Designing a minibinder against a DUF7716 domain-containing protein

A tryptophan on a loop is the most distinctive residue of this binding site, offering a broad indole ring for a partner to pack against. It belongs to the target, a DUF7716 domain-containing protein from Gammaproteobacteria. The site also includes a cluster of acidic residues and tyrosines, a polar helical face and a loop phenylalanine. Every structure and binding effect described here is predicted by computation, not measured.

Target sequence: MRSEQTLKSILESLDDFPWDHELYVKDAELKDSHAVALVLQDDAEVDRDSDDEPAFASSRGYQYFMPIADLQNVKDNLQQQDGCLTLEKLINAIRFYRQNDGFQTISS

Starting minibinder, 80 residues: SRRPYRPIVVPVPAADADELRDAHLRQEYDVEATGPDEITITVGDVVITADVDDVDADDILSLTAALDGDEVVFIVRVRR

The predicted pose of the binder on its target:
């Protein structure tokens, strides 16, 4: 199963995606939330290219970004610290998590 | 770029699921290789052991908790 949507749309419906899926993006710095991103399940059944990457992703210029499970946990962690969740705050928390392998602490 | 890990799914005991997921969200857990084919996850007094193929302490990249309906699973990510 795979889905192509804007990054904004994916993050606004994040809890609707299966935890065992992976997010792929064209820009790992997430500079444009209106850019199209890809959610797919990377299992044994997926067609792969010569580098053992999902062919659908590699043929369309997508690069691996982060598991959906991690994104969902970043959102839940952020909500526990800050009840006013915005897309900008979520993207910042995601960048922090990816760079630091840990959750951002929000001072309130 | 390619996915840098292989996932190992470790079921969480149903009685402890909410507590273990909450502890993970607070980063209050530990994961270690305790044998060539074994990992151990510790959260407070709860110890979960899983069989995994050919794991080394330096290859454990991360631990994530995921909600699967009303259940929780741990996902250990190992360098591939």
């Amino acid at each position: 199963m795979r889905s192509e949507q804007t990054l904004k749309s994916i993050l606004e419906s994040l809890d609707d995606f299966p935890w065992d899926h992976e997010l792929y993006v064209k820009d790992a710095e997430l500079k444009d939330s209106h850019a199209v991103a890809l959610v797919l399940q990377d299992d044994a059944e997926v067609d792969r290219d010569s580098d053992d990457e999902p062919a659908f992703a590699s043929s369309r210029g997508y690069q691996y970004f982060m598991p959906i499970a991690d994104l969902q946990n970043v959102k839940d962690n952020l909500q526990q610290q800050d009840g006013c969740l915005t897309l900008e705050k979520l993207i910042n928390a995601i960048r922090f998590y990816r760079q630091n392998d840990g959750f951002q602490t929000i001072s309130s | 770029s390619r996915r840098p890990y292989r996932p190992i799914v470790v079921p969480v005991p149903a009685a402890d699921a909410d507590e273990l997921r909450d502890a993970h969200l607070r980063q209050e857990y530990d994961v270690e290789a305790t044998g060539p084919d074994e990992i151990t996850i510790t959260v407070g007094d709860v110890v979960i052991t899983a069989d995994v193929d050919d794991v080394d302490a330096d290859d454990i990249l991360s631990l994530t908790a995921a909600l699967d309906g009303d259940e929780v699973v741990f996902i250990v990510r190992v360098r591939r």

In the starting design, binder strand residues V9, A66, D68, V73 and I75 gather around target W19. Near the binder's N terminus, R3 forms salt bridges with target E22 and D42, while Y5 lies against target Y64. The binder's first helix presents R21 and L25 to target N73, D76 and N77, and binder T64 and R77 meet target D70.

Trial 1 makes the substitution V73I, and predicted affinity stays about the same. Binder position 73, on the sixth strand, rests against target W19 as either valine or isoleucine. The ring seems to accept both branched hydrocarbons, with no clear benefit from the extra carbon. The starting design is retained.

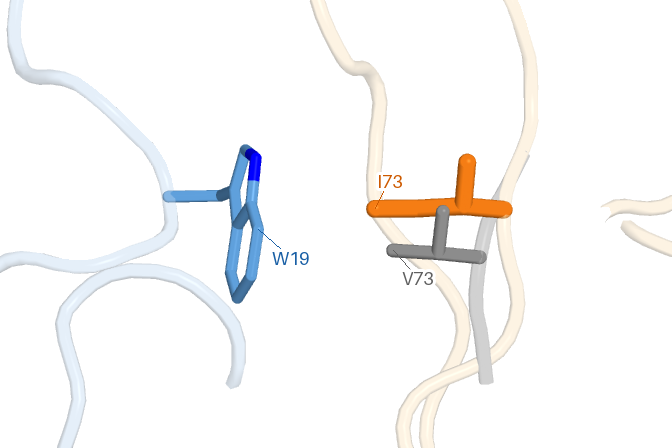
V73I beside target W19, with the old side chain in gray, the new one in orange and the target in blue. Dashes in these pictures mark polar contacts in a single prediction; the text counts only contacts that most of the models share.

Trial 2, T64Y, is expected to reduce affinity. On the binder's fifth strand, threonine packs against target A69 and D70 and hydrogen bonds to D70. Tyrosine keeps the packing and reaches target P67, but loses that bond, probably because its hydroxyl sits much farther from the backbone. Binder R3 and Y5 also lose some contact with the acidic cluster. Threonine stays.

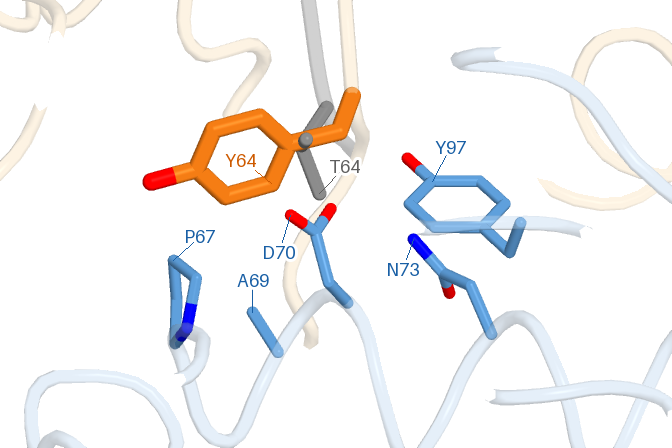
T64Y with target P67, A69, D70, N73 and Y97.

With V47T in trial 3, the design scores about level with the start. Neither side chain at this position on the binder's fourth strand makes steady contact with the target, which may be why exchanging a methyl group for a hydroxyl matters so little. The substitution is not kept.

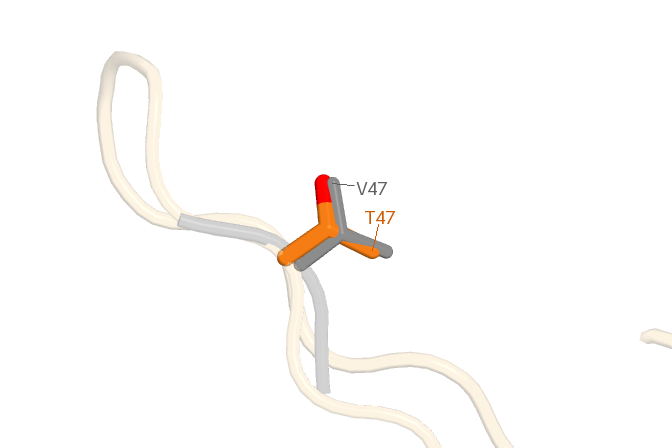
V47T, with no target residue near enough to be drawn.

Trial 4 introduces H24Y, and predicted affinity rises. Histidine, in the binder's first helix, only grazes target N73 and F103, whereas tyrosine packs against both. Its larger ring plausibly fills the space between the asparagine's amide and the phenylalanine's ring more fully. Although binder V9 loses its contact with target W19, this becomes the best design so far.

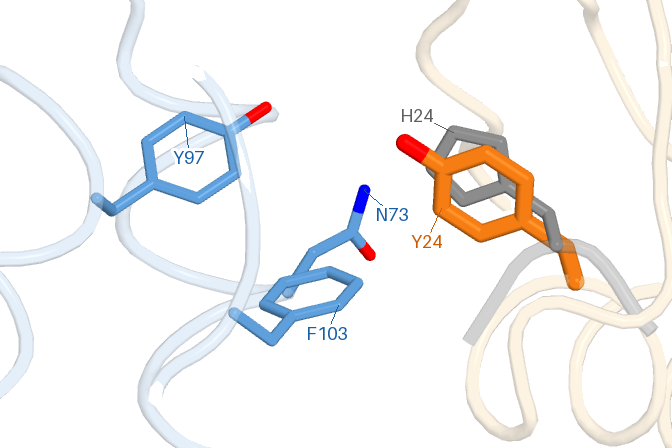
H24Y with target N73, Y97 and F103.

Trial 5 combines R2L/L25N/Q27R and scores far below the best design so far. Beforehand, binder R2 contacts target D52 and E53, binder L25 packs against target N73 and Q80, and binder Q27 lies on target F103. Afterward, the binder cannot be placed reliably, so there are no new contacts to interpret. Removing a positive charge near acidic residues could hurt, as could replacing a packing leucine with a polar amide, but the effects cannot be separated. All three substitutions are discarded.

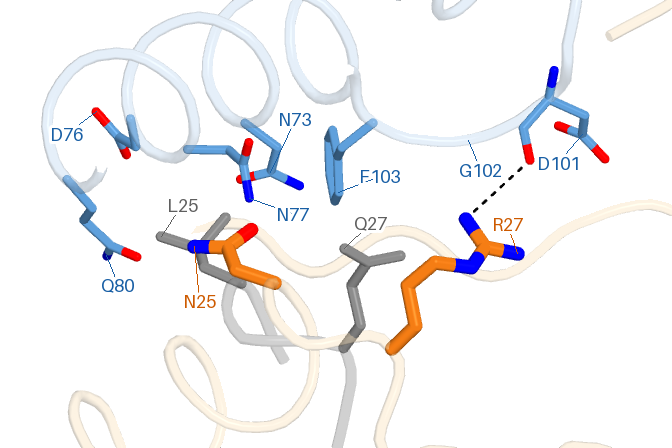
L25N and Q27R with target residues including N73, N77, Q80 and F103.

A15E, in trial 6, leaves predicted affinity essentially unchanged. This binder loop position has no lasting contact with the target as alanine or glutamate, so the added charge apparently finds nothing to attract or repel. Alanine remains.

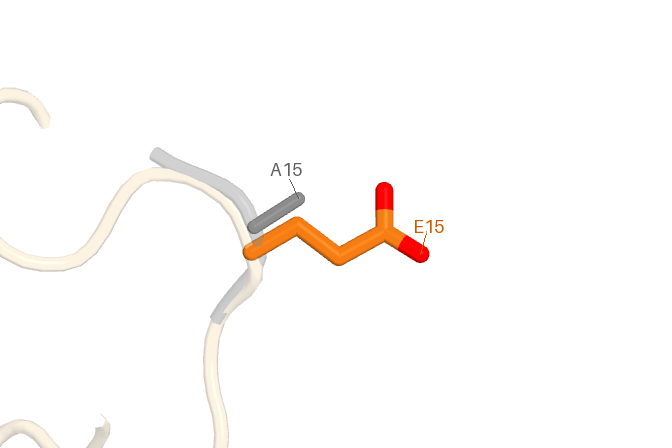
A15E, with no target residue within drawing range.

Trial 7 tests A66D, and the variant is predicted to bind far more weakly. Alanine, on the binder's fifth strand, sets its methyl group against target W19. With aspartate, no dependable model of the complex emerges. A likely reason is that a carboxylate pressed against the indole must shed water without gaining a countercharge. A66 is kept.

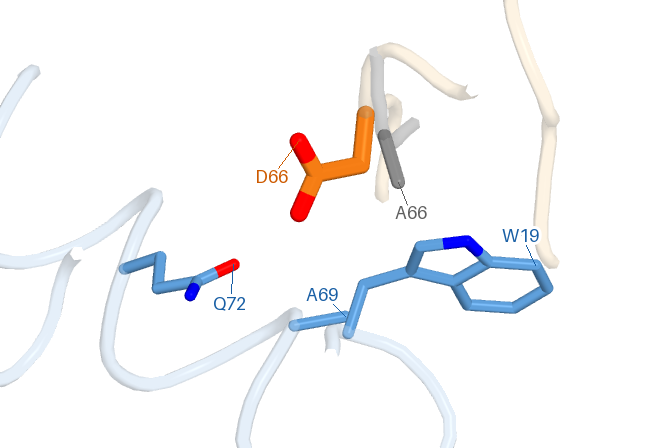
A66D with target W19, A69 and Q72.

In trial 8, R3L/L25Y/R77Y, predicted affinity falls. Binder L3 has no steady contact, giving up arginine's salt bridges to target E22 and D42. Binder Y77 still touches target P67 but cannot keep the salt bridge to D70. In the binder's helix, Y25 spreads over more of the target and hydrogen bonds to D76, yet its neighbors Y24 and Q27 lose their packing on target N73 and F103, respectively. The lost charge pairs may outweigh any added packing, though no substitution is tested alone. The set is dropped.

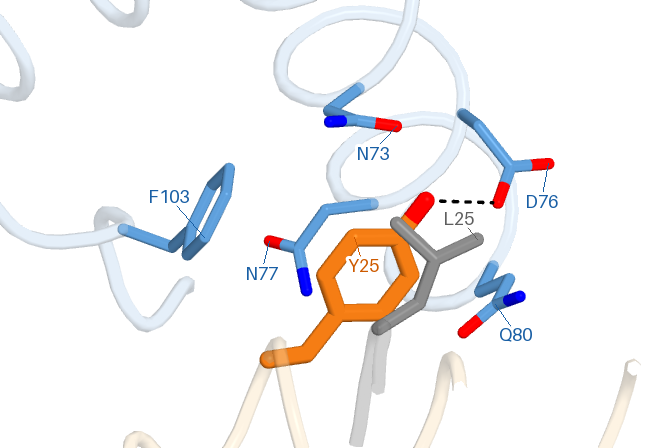
L25Y with target N73, D76, N77, Q80 and F103.

Trial 9 brings in P7K/A65I/V73I, which together are expected to enhance affinity. On the binder's first strand, proline has no steady target contact, while lysine forms a salt bridge with target E22. Binder R3 switches from E22 to target E53. Binder position 65 keeps its backbone hydrogen bond to target N73, and position 73 stays on W19. A further positive charge at the acidic cluster is an appealing explanation, especially as V73I alone made little difference earlier, but the trial does not isolate it. All three substitutions join H24Y in the best design so far.

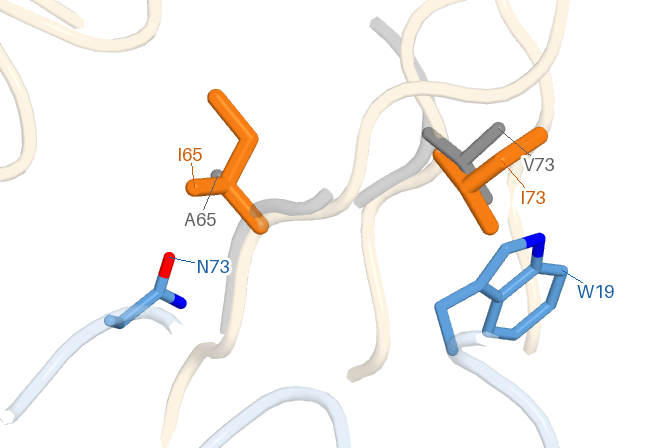
A65I and V73I with target W19 and N73.

Trial 10 adds L67K, and the design is predicted to bind more tightly. On the binder's fifth strand, leucine and lysine alike only brush target W19, so local contacts do not explain the gain. Elsewhere, binder R3 regains target E22, and binder K7 takes over the salt bridge to target D42. Extra positive charge may suit this acidic site in a general way. L67K is carried forward.

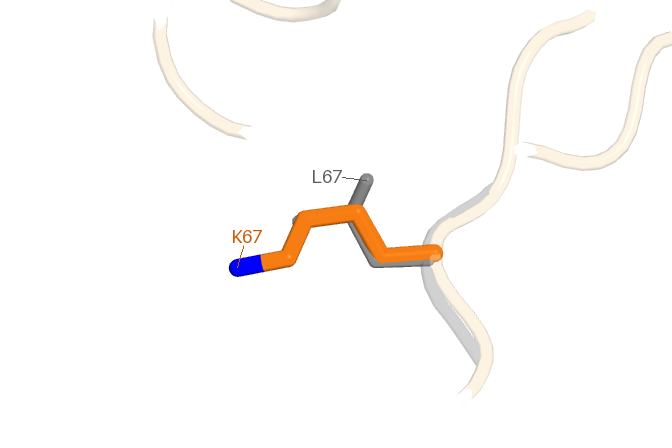
L67K, with no target residue close enough to appear.

Trial 11 makes the substitution R3K, and predicted affinity falls sharply. In the binder's N-terminal loop, arginine pairs with target E22 and E53, hydrogen bonds to target Y24 and packs against target Y64. Lysine keeps the packing but pairs only with target D42, which binder K7 loses. Because the charge is unchanged, the result suggests that arginine's flat guanidinium group matters, since it can share hydrogen bonds across a wider span than lysine's amine. Arginine stays.

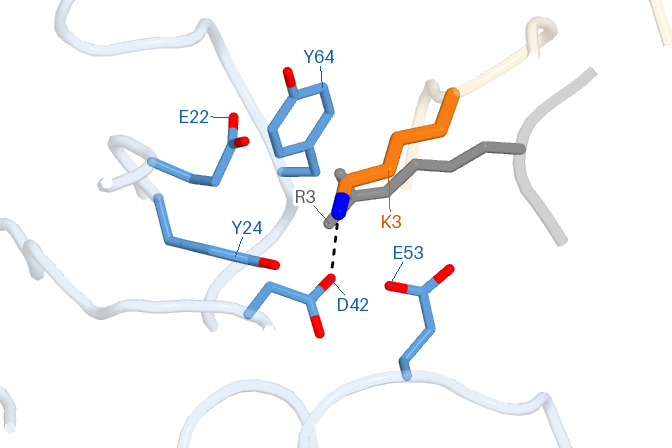
R3K with target E22, Y24, D42, E53 and Y64.

The Q27R/I48L/I65A variant of trial 12 is expected to be a weaker binder. In the loop after the binder's first helix, R27 keeps glutamine's contact with target F103, bonds to its backbone and also touches G102. Binder position 48 remains out of steady contact, and position 65 keeps its backbone bond to target N73. These local contacts do not account for the decline, although hydrogen bonds disappear elsewhere, from binder Y5 to target Y64 and from binder D68 to target W19. None of the substitutions is adopted.

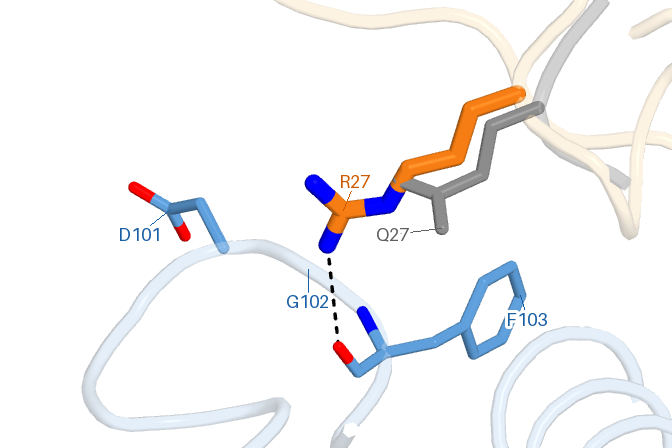
Q27R with target D101, G102 and F103.

Trial 13, R2E, scores below the best design so far. Arginine in this binder loop only skims target D51, and glutamate has no steady contact. Little direct contact is lost, so the cost may be electrostatic: the charge reverses near an acidic target loop, and repulsion does not require touching. R2 is retained.

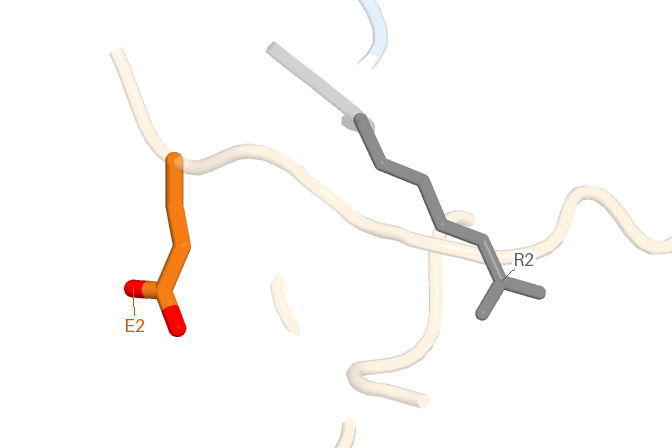
R2E, with the old binder laid onto the new pose and no target residue near enough to be drawn.

L25G, in trial 14, is expected to reduce affinity greatly. The binder's leucine packs against target N73, D76 and Q80, while its backbone hydrogen bonds to N77. Glycine makes only glancing contact with target N77 and F103, and the binder shifts, breaking some of the bonds that its R3, Y5 and K7 make. Removing the side chain probably takes away a support for the whole interface, and glycine may also loosen the helix. Leucine stays.

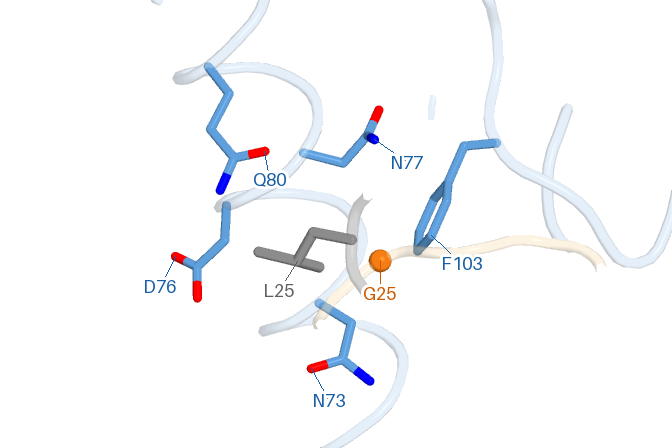
L25G with target N73, D76, N77, Q80 and F103.

Trial 15 applies S1D/R2F/D22E, giving what is expected to be a much weaker binder. Binder position 1 trades faint contact with target D51 and E53 for faint contact with Y64, and binder F2 finds no steady partner. In the binder's helix, position 22 hydrogen bonds to target Q80 with either acid. Meanwhile, binder R3 takes target D42 from binder K7 and comes close to the like charge of target R48. A more negative N terminus may fit the acidic cluster poorly, though the blame cannot be assigned to one substitution. The set is rejected.

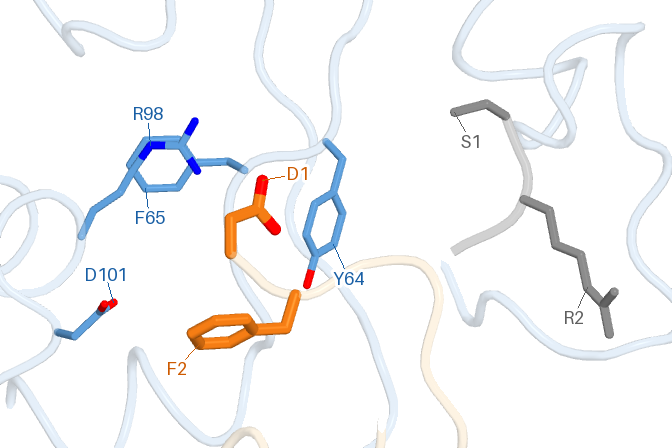
S1D and R2F, with the old binder laid onto the new pose, beside target Y64, F65, R98 and D101.

With L25M in trial 16, the design is predicted to bind more weakly. Methionine keeps the contact with target N73 and the backbone bond to N77, but packs against N77 and F103 in place of D76 and Q80. Binder Y24 also loses its packing on target N73. Leucine's compact, branched shape seems to fit this helical face better than a longer, flexible chain, and it is kept.

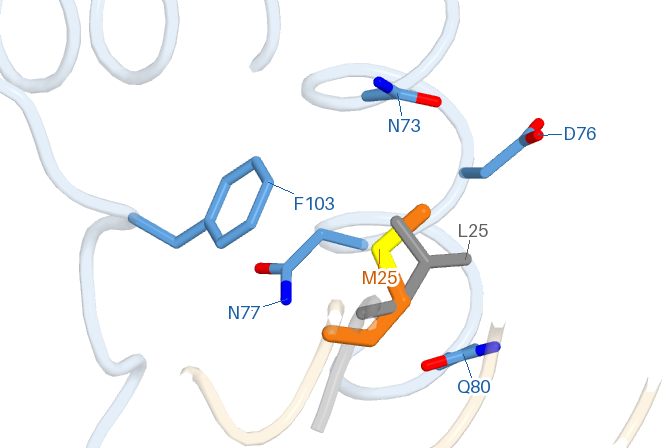
L25M with target N73, D76, N77, Q80 and F103.

The best design overall is the one from trial 10, carrying P7K/H24Y/A65I/L67K/V73I. It is predicted to bind far more tightly than the start, and its interface is modelled with confidence.

Final sequence: SRRPYRKIVVPVPAADADELRDAYLRQEYDVEATGPDEITITVGDVVITADVDDVDADDILSLTIAKDGDEVIFIVRVRR

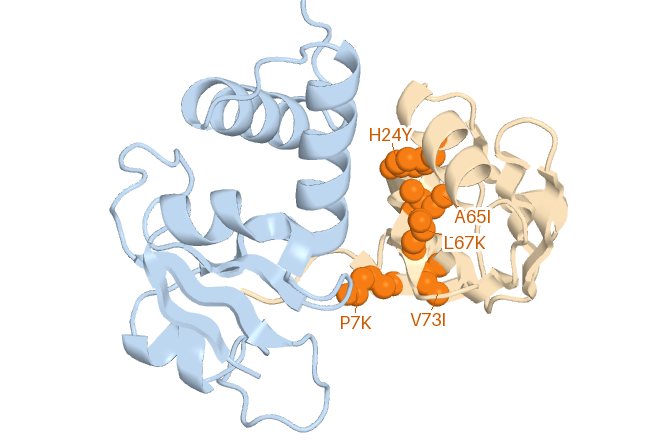
The final complex, with the target in pale blue, the binder in pale orange and the side chains that differ from the start as orange spheres.

Against this target, the predictions favor positive charge facing E22, D42 and E53. That means arginine specifically at binder position 3, supported by K7, with Y5 bonding to target Y64. Lysine is also preferred to leucine at binder position 67, for reasons the contacts leave open. Along the target's helical face and F103, they favor tyrosine at binder position 24 and leucine at 25, with binder R21 pairing with target D76 and a small hydroxyl-bearing T64 bonding to target D70. Around target W19, they favor a nonpolar cradle of binder A66, I75 and valine or isoleucine at 73, with D68 adding a hydrogen bond. The choices to avoid are acidic residues at the binder's N terminus, lysine at 3, glycine or methionine at 25, a bulky tyrosine at 64 and a carboxylate at 66 against the tryptophan.